# Recognition of an aminopeptidase surface by a nanobody

A protein surface that mixes charged and nonpolar groups poses a problem of desolvation. Covering its hydrocarbon is generally favorable, but any charged group stripped of water in the process needs a new partner. The target here, an aminopeptidase from Gammaproteobacteria, presents such a site: largely helical, with carboxylates and arginines set among alanines and leucines.

The target sequence, possibly a single domain of the enzyme, is: MGVSQPAKFGEDWSDERVRGYLDRQPPAGDNADFHVLYTAYKHMRADDFARFLGYFLEAGRDIEARNADGQRLRDVIASHPQSAAFVQLLDDTAA

The starting binder, a nanobody (VHH), is: EVQLVESGGGVVQPGGSLRLSCVASRIDFSRTIFAWYRQTPGNQRDWLATITKSGLTFYADSVKGRFTVSRDNAKNTVYLQMNSLRPEDTALYYCRDIFDLYWGQGTLVTVSS

A model of the two together, with the target as the first chain:
């Protein structure tokens, strides 16, 4: 896949693919907006996540959504390797 | 009430450069996140780049390395520097506050030999 081979020039995730993450169903007990954010984080590069956040906010979703443990996405991923761009993006987007 | 006015479009040869401007009014510019989009006839608007209020930037793969978004908060202006332009970059270009659903008139870029 992309790690073992160079990405094809000009190949982007489609808007439909990115927007499709808005419809991901939460596990029992999780906030839907938190689940959608976390699922997008797990599958997207930072550039795709930035595009996704635009759509997420357009749909009226809550960037401050918390999981069952009371954590926002930025709190959960702060200790993850290579999350710095995501954390800063989330912080810049939050009011 | 918020107005975003795009300008700087024109006709340019392949390999050329253009800088687009987006001047904002009636907005708290320094706290606004801006994105650039483009559209060809019959297609959806394609996201190109986002610049956050702290100046962090993100790009679509199709323009990464060729386009640079920047902002000048003192002039309430967002820029899109477009280098190494190709015929497929021909489109109507839009600037938008990512929280706003309004689309302005855009500025036309034509890349032709």
């Amino acid at each position: 896949m992309g790690v073992s081979q160079p990405a094809k020039f000009g190949e982007d995730w489609s808007d439909e693919r990115v927007r499709g993450y808005l419809d991901r169903q939460p596990p029992a007990g999780d906030n839907a907006d938190f689940h959608v954010l976390y699922t997008a984080y797990k599958h997207m590069r930072a550039d795709d996540f930035a595009r996704f956040l635009g759509y997420f906010l357009e749909a009226g979703r809550d960037i401050e959504a918390r999981n069952a443990d009371g954590q926002r996405l930025r709190d959960v991923i702060a200790s993850h390797p290579q999350s710095a761009a995501f954390v800063q993006l989330l912080d810049d987007t939050a009011a | 009430e918020v107005q975003l006015v795009e300008s700087g479009g024109g006709v340019v040869q392949p390999g050329g450069s253009l800088r687009l401007s987006c001047v904002a009014s009636r907005i708290d510019f320094s706290r606004t996140i801006f994105a650039w989009y483009r559209q060809t006839p019959g297609n959806q608007r394609d996201w190109l780049a986002t610049i956050t209020k702290s100046g962090l930037t993100f790009y679509a793969d199709s323009v990464k390395g060729r386009f640079t978004v920047s902002r000048d908060n003192a002039k309430n202006t967002v820029y899109l520097q477009m280098n190494s332009l190709r015929p497929e970059d021909t489109a109507l270009y839009y600037c938008r506050d990512i929280f706003d659903l309004y689309w302005g008139q855009g500025t036309l870029v034509t890349v032709s030999s």

All structures and effects on binding described here come from prediction, not measurement. Numbering is sequential along each chain and follows no antibody scheme. Each variant is compared with its parent, the best design up to that point, and residues belong to the binder unless assigned to the target.

At the outset, the CDR2 loop lays F58 against target A46, D47, A50 and L89, while T52, K53 and S54 gather around target D92. CDR1 reaches target T93, CDR3 meets target L57 and E58, and the framework adds packing and salt bridges.

Variant 1. The predicted effect of Y59->L on binding is unfavorable. In the parent, this CDR2 tyrosine hydrogen-bonds to target D47 through its backbone. Leucine could in principle do the same, yet the variant cannot be placed reliably on the target. The ring may help to position the backbone, although the contacts do not show this.

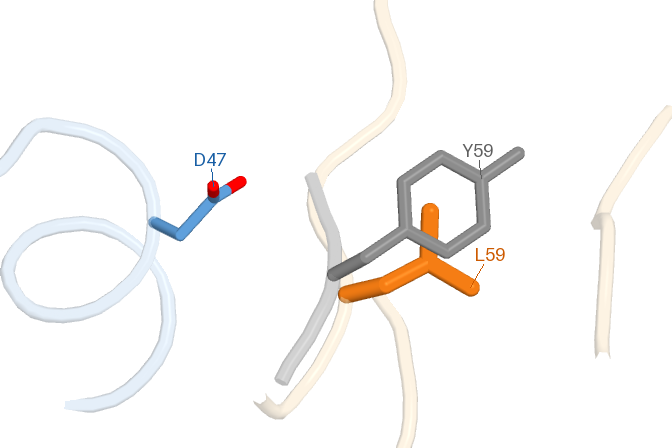
Y59->L is shown near target D47, with the old side chain in gray, the new one in orange and the target in blue. Throughout, dashed lines are the polar contacts of just the one model drawn; the text goes by what most predictions agree on, which may be fewer bonds.

Variant 2. Against the target, the K53->S + F58->L + I98->F form is predicted to perform far worse than the parent. Beforehand, K53 hydrogen-bonds to the backbone of target D92, F58 covers the patch around target A50, and I98 in CDR3 grazes target G54 and L57. No dependable complex emerges afterward. Weakened CDR2 contacts are a plausible cause, but the changes cannot be separated.

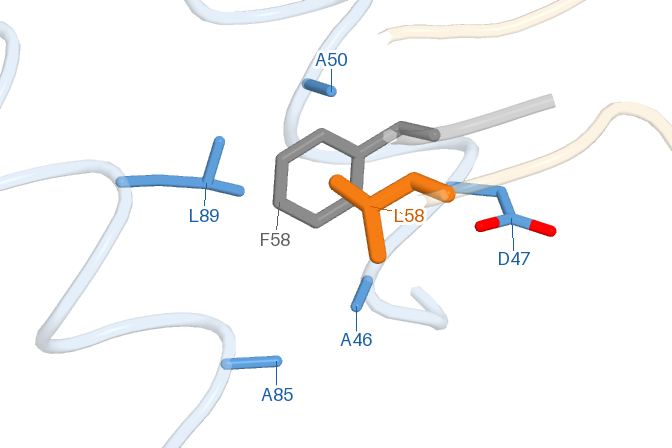
F58->L is shown among target A46, D47, A50, A85 and L89.

Variant 3. The T57->D + R96->N substitutions greatly reduce predicted affinity. R96 in CDR3 forms a salt bridge with target E58, which neutral asparagine cannot reproduce. T57 in CDR2 only brushes target D47, but an aspartate there would bring like charges together. Either could matter, and the modelled complex is too uncertain to decide.

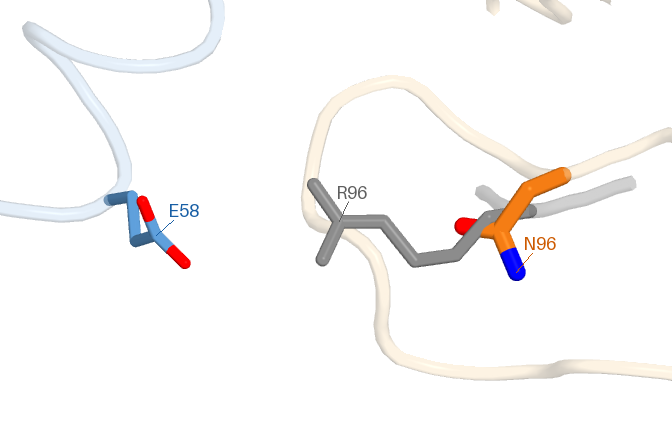
R96->N is shown beside target E58.

Variant 4. Carrying I33->S + T52->Y + K53->R, the binder is expected to bind far worse than the parent. I33 in CDR1 ordinarily rests on target T93, while T52 and K53 hydrogen-bond to target D92. The variant finds no convincing position. Tyrosine may be too large for the space that threonine occupies, though it is not tested alone.

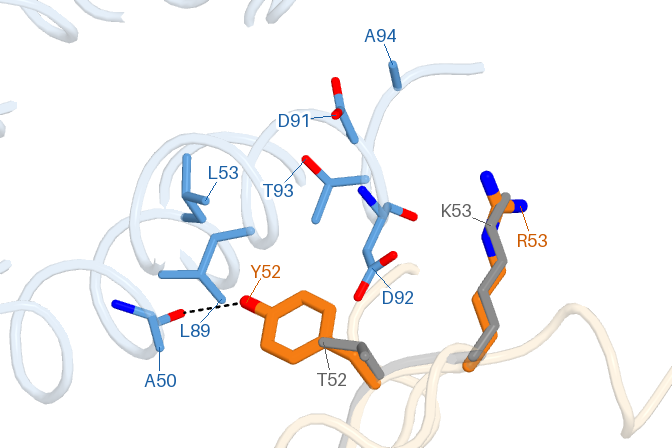
T52->Y + K53->R is shown with target L89, D91, D92, T93 and their neighbors.

Variant 5. For T32->N, the computed effect on binding is favorable. Neither threonine nor asparagine keeps a steady contact with the target from this CDR1 position, so the contacts do not explain the gain. An influence on loop shape is possible. The variant becomes the parent.

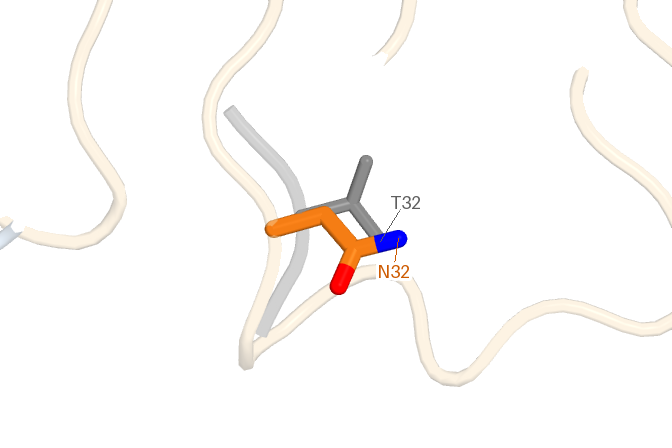
T32->N is shown with no target residue near enough to draw.

Variant 6. The I33->L + I98->F form performs better than the parent in prediction. L33 keeps the packing on target T93 but gives up that on target D92. At position 98, where isoleucine lies against target L57, phenylalanine covers both target G54 and L57. Glycine leaves a helix surface exposed, which may suit a flat ring. Both changes are carried forward, with the credit undivided.

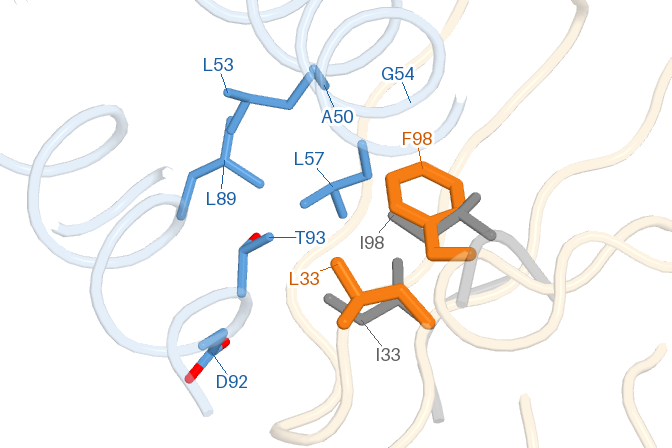
I33->L + I98->F is shown with target residues including G54, L57, D92 and T93.

Variant 7. The S30->D substitution is roughly neutral with respect to predicted affinity. This CDR1 position makes no lasting contact with the target before or after, so the added charge probably stays in water. The parent keeps its serine.

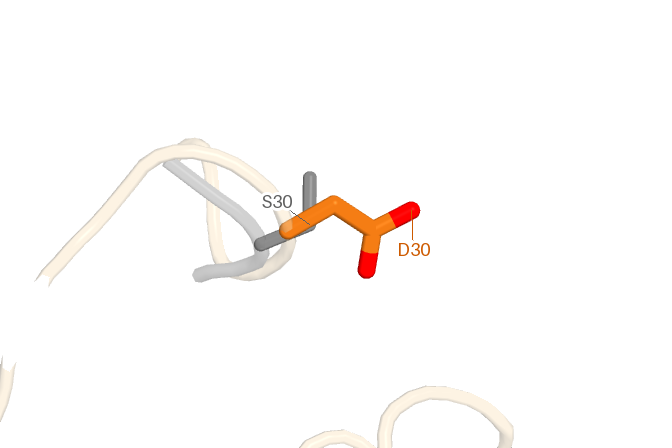
S30->D is shown with no target residue close by.

Variant 8. With L33->N + F58->L + F98->I, the binder is modelled as binding worse than the parent. N33 hydrogen-bonds to target T93 and touches target D92, but L58 loses target L89, and I98 exchanges target G54 for target T93. Elsewhere, W47 gains packing on target A50 and L56 on target L89. These additions appear not to make up for removing the aromatic rings, although no single change is isolated.

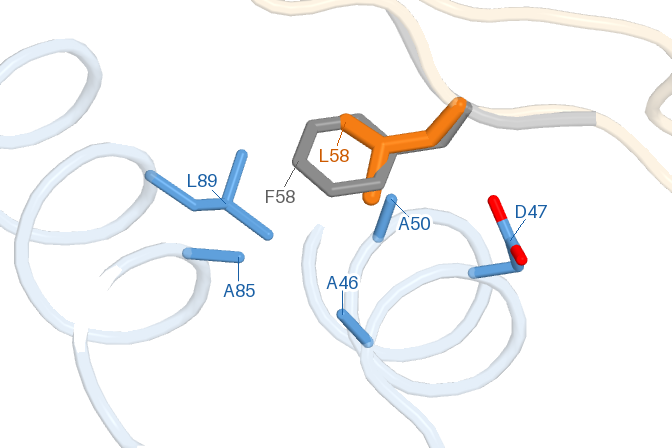
F58->L is shown against target A46, D47, A50, A85 and L89.

Variant 9. The predicted effect of T52->A + F58->D + R96->G is strongly unfavorable. The changes remove the hydroxyl that bonds to target D92, the ring over target A50 and L89, and the charge paired with target E58. They would also put a carboxylate near target D47. No reliable binding geometry results, and any of these liabilities could contribute.

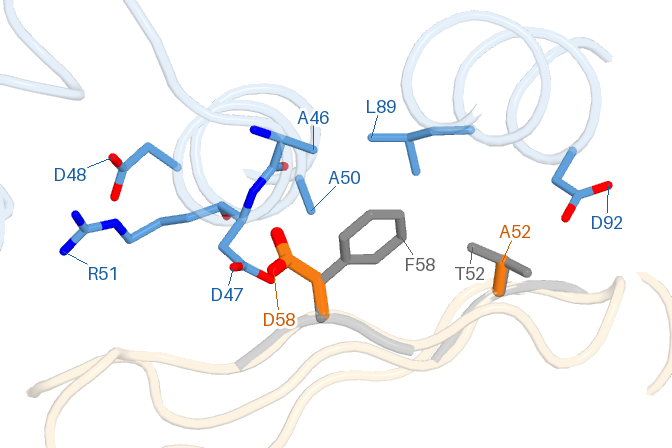
T52->A + F58->D is overlaid on the parent's pose, near target D47, A50, L89 and D92.

Variant 10. Against the target, the L33->N + K53->H + L56->K form is computed to fare far worse than the parent. The original side chains lie against target T93, D92 and Q88, respectively, along one helix. Altering them together may loosen the fit along that stretch, but there is no trustworthy arrangement from which to read new contacts.

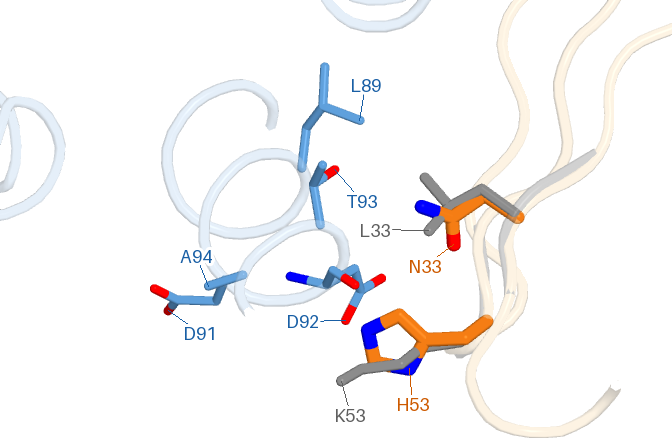
L33->N + K53->H is overlaid on the parent's pose, beside target L89, D91, D92, T93 and A94.

Variant 11. The T57->P + F99->L substitutions leave predicted affinity about the same. Position 57 has no steady target contact in either form. In CDR3, leucine loses the packing that F99 makes on target L57, which suggests that this contact is dispensable, unless the proline compensates. Neither change is kept.

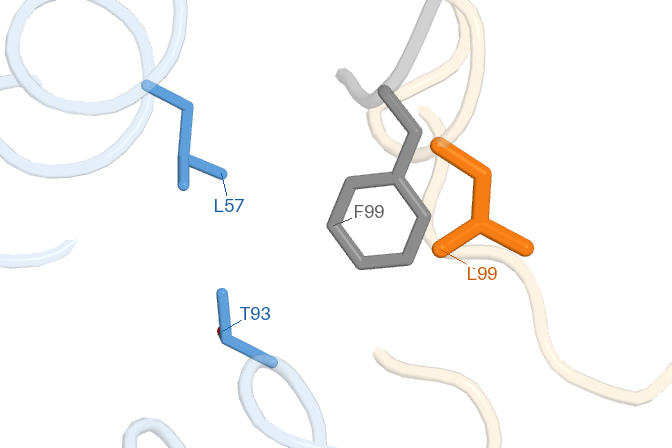
F99->L is shown with target L57 and T93.

Variant 12. Carrying F58->L + F99->L, the binder is expected to bind far worse than the parent. L99 again lets go of target L57, while L58 still reaches target A46, D47, A50 and L89, and L56 gains contact with target L89. Because F99->L is tolerated in variant 11, suspicion falls on position 58. Leucine may touch the same neighbors as phenylalanine without filling the space between them as well.

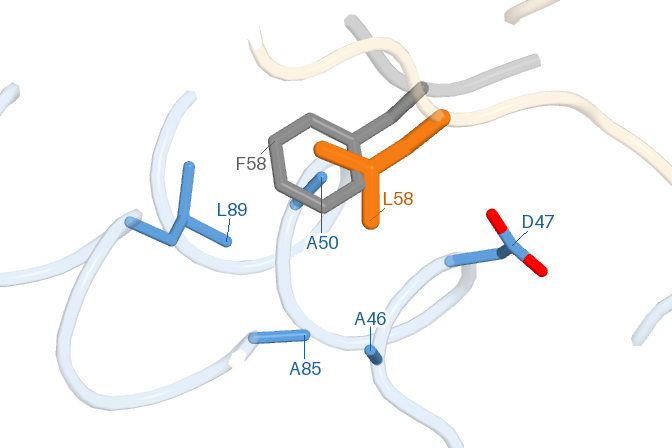
F58->L is shown with target A46, D47, A50, A85 and L89 around it.

Variant 13. For L56->K + R96->K + L101->P, the computed effect is unfavorable. K56 preserves the packing on target Q88. K96, however, only grazes target E58 where arginine forms a salt bridge, and P101 loses the leucine's contact with that glutamate. Lysine has less reach than arginine, so conserving charge need not conserve an ion pair. How much each change costs remains open.

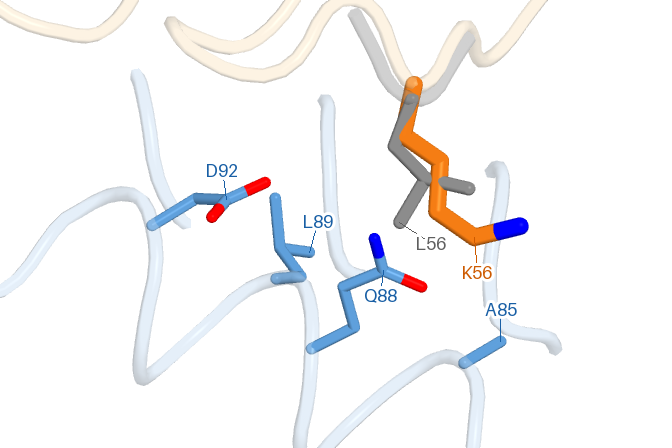
L56->K is shown near target A85, Q88, L89 and D92.

Variant 14. The L101->K form is predicted to perform worse than the parent. Both side chains lie against target E58 from CDR3, and lysine adds a hydrogen bond to that residue's backbone, but no salt bridge. The cost of partly desolvating an ammonium group may exceed what this bond returns.

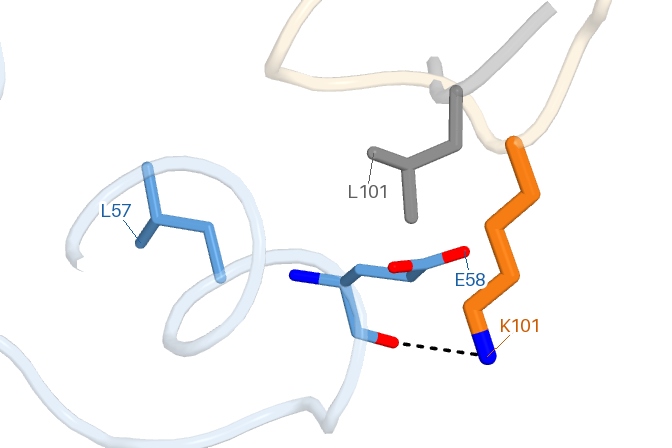
L101->K is shown beside target L57 and E58.

Variant 15. The F98->T substitution sharply reduces modelled affinity. Phenylalanine spans target G54 and L57, whereas threonine retains only the glycine contact. This lone change ties the loss to position 98, probably because a small, polar side chain leaves the target leucine less well covered.

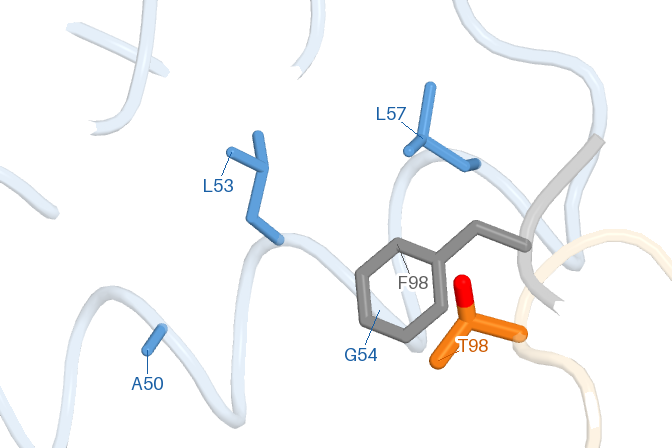
F98->T is shown with target A50, L53, G54 and L57.

Variant 16. Bearing R31->S + L33->N + F99->S, the binder is predicted to bind better than the parent. In CDR1, S31 drops a glancing contact with target A95, and N33 replaces packing on target T93 with a hydrogen bond. S99 gives up target L57. An amide is a reasonable partner for threonine, but L33->N also occurs in the unfavorable variants 8 and 10 and cannot be credited alone. All three changes pass into the new parent.

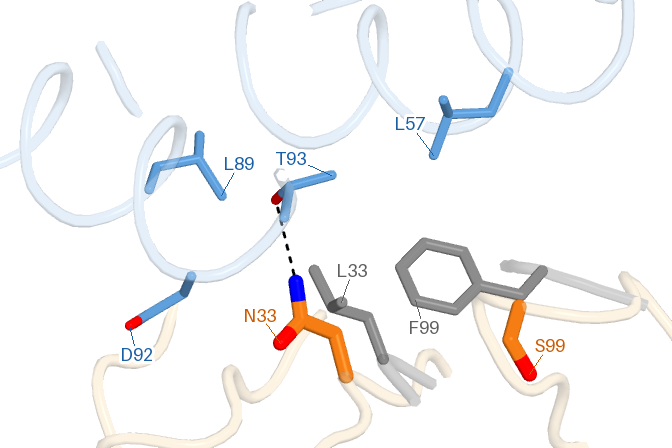
L33->N + F99->S is shown with target L57, L89, D92 and T93.

Variant 17. The expected effect of T50->R on binding is strongly unfavorable. This CDR2 threonine scarcely meets target A50. Arginine hydrogen-bonds to that alanine's backbone and to target T93, while framework W47 loses its packing on target D47. A bulky, unpaired charge may crowd the interface and cost more than the new bonds supply.

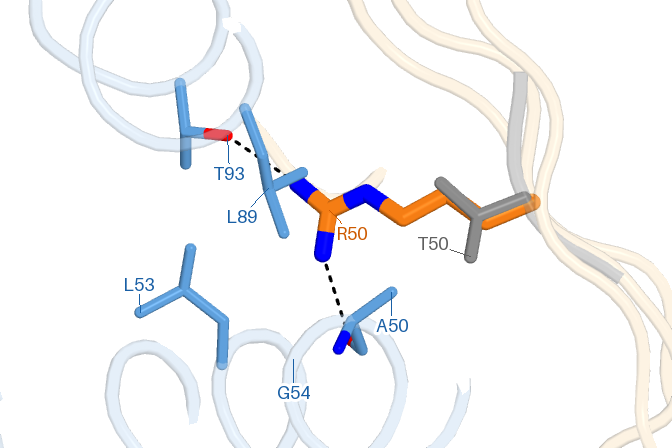
T50->R is shown among target A50, L53, G54, L89 and T93.

Variant 18. Against the target, the S54->D + F58->P form is computed to do far worse than the parent. Aspartate would confront target D92 with a like charge where serine offers a hydrogen bond. Proline removes the aromatic cover over target A50 and L89 and may distort CDR2. Both explanations are inferences, since the variant has no well-defined placement.

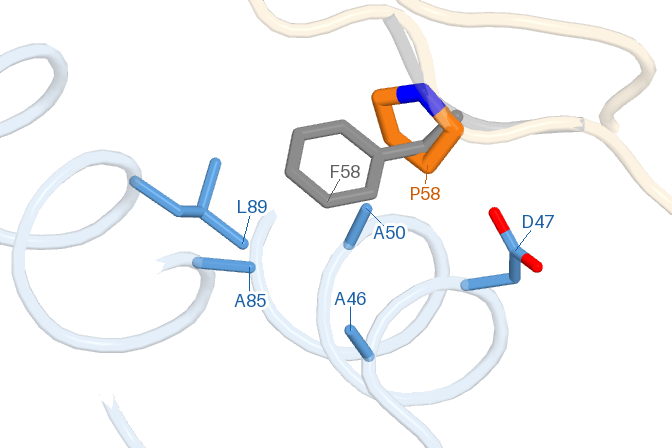
F58->P is overlaid on the parent's pose, near target A46, D47, A50, A85 and L89.

Variant 19. The N33->T + F58->A + F98->L substitutions greatly lower predicted affinity. In the parent, N33 bonds to target T93, F58 covers the patch around target A50, and F98 rests on target L57. The new contacts cannot be assigned with confidence. Loss of both rings is a likely cause, although position 33 may contribute, and the parent stands.

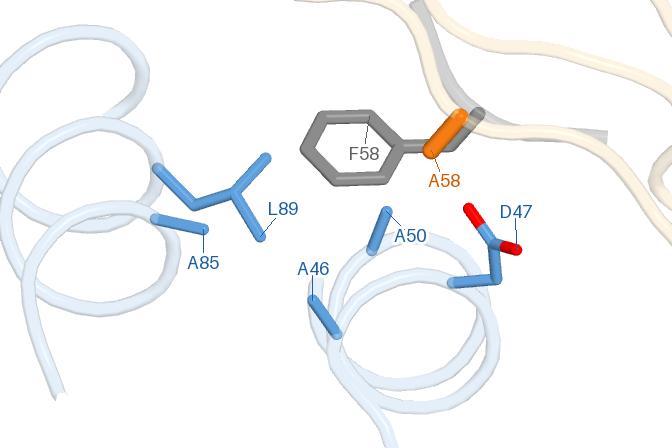
F58->A is shown with target A46, D47, A50, A85 and L89.

The best design overall is variant 16, which differs from the start by R31->S + T32->N + I33->N + I98->F + F99->S. It is predicted to bind far better than the starting nanobody, through a confidently modelled interface.

Its sequence is: EVQLVESGGGVVQPGGSLRLSCVASRIDFSSNNFAWYRQTPGNQRDWLATITKSGLTFYADSVKGRFTVSRDNAKNTVYLQMNSLRPEDTALYYCRDFSDLYWGQGTLVTVSS

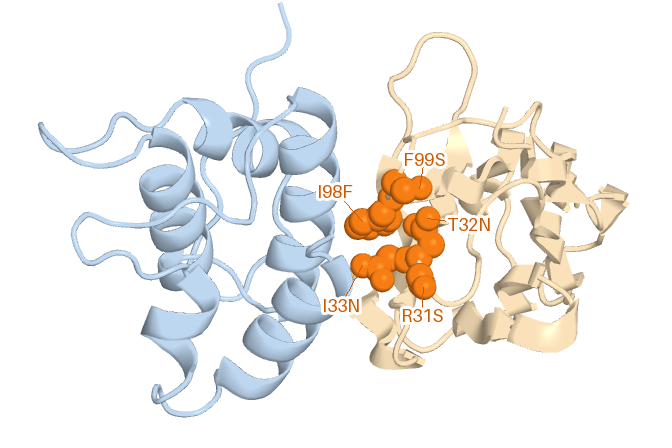
The whole final complex is shown with the target in pale blue, the binder in pale orange and the side chains that differ from the start as orange spheres.

For this target, the predictions favor aromatic cover over the nonpolar patches: F58 on target A46, D47, A50 and L89, and F98 on target L57. The evidence at position 98 includes a single change. At position 58 it comes from combinations, every one of which is unfavorable. A ring at position 99 appears unnecessary, while leucine is preferred to lysine at 101.

Around these patches, the favored design keeps small hydroxyl side chains at 52 and 54 for target D92, arginine at 96 for target E58, and asparagine at 33 for target T93, although none is tested alone. It also keeps K53 against target D92 and L56 against target Q88. Tyrosine at 59 and asparagine at 32 are preferred for reasons the contacts leave unclear. The framework contacts, never varied, place W47 on target D47 and R51, and pair D61 with target R45 and K64 with target D47.

The predictions weigh against shrinking F58 or F98 and against arginine at position 50. More tentatively, they disfavor bulk at position 52 and new carboxylates facing target D47 or D92. An added hydrogen bond is not sufficient here, particularly when it brings a charge that finds no partner.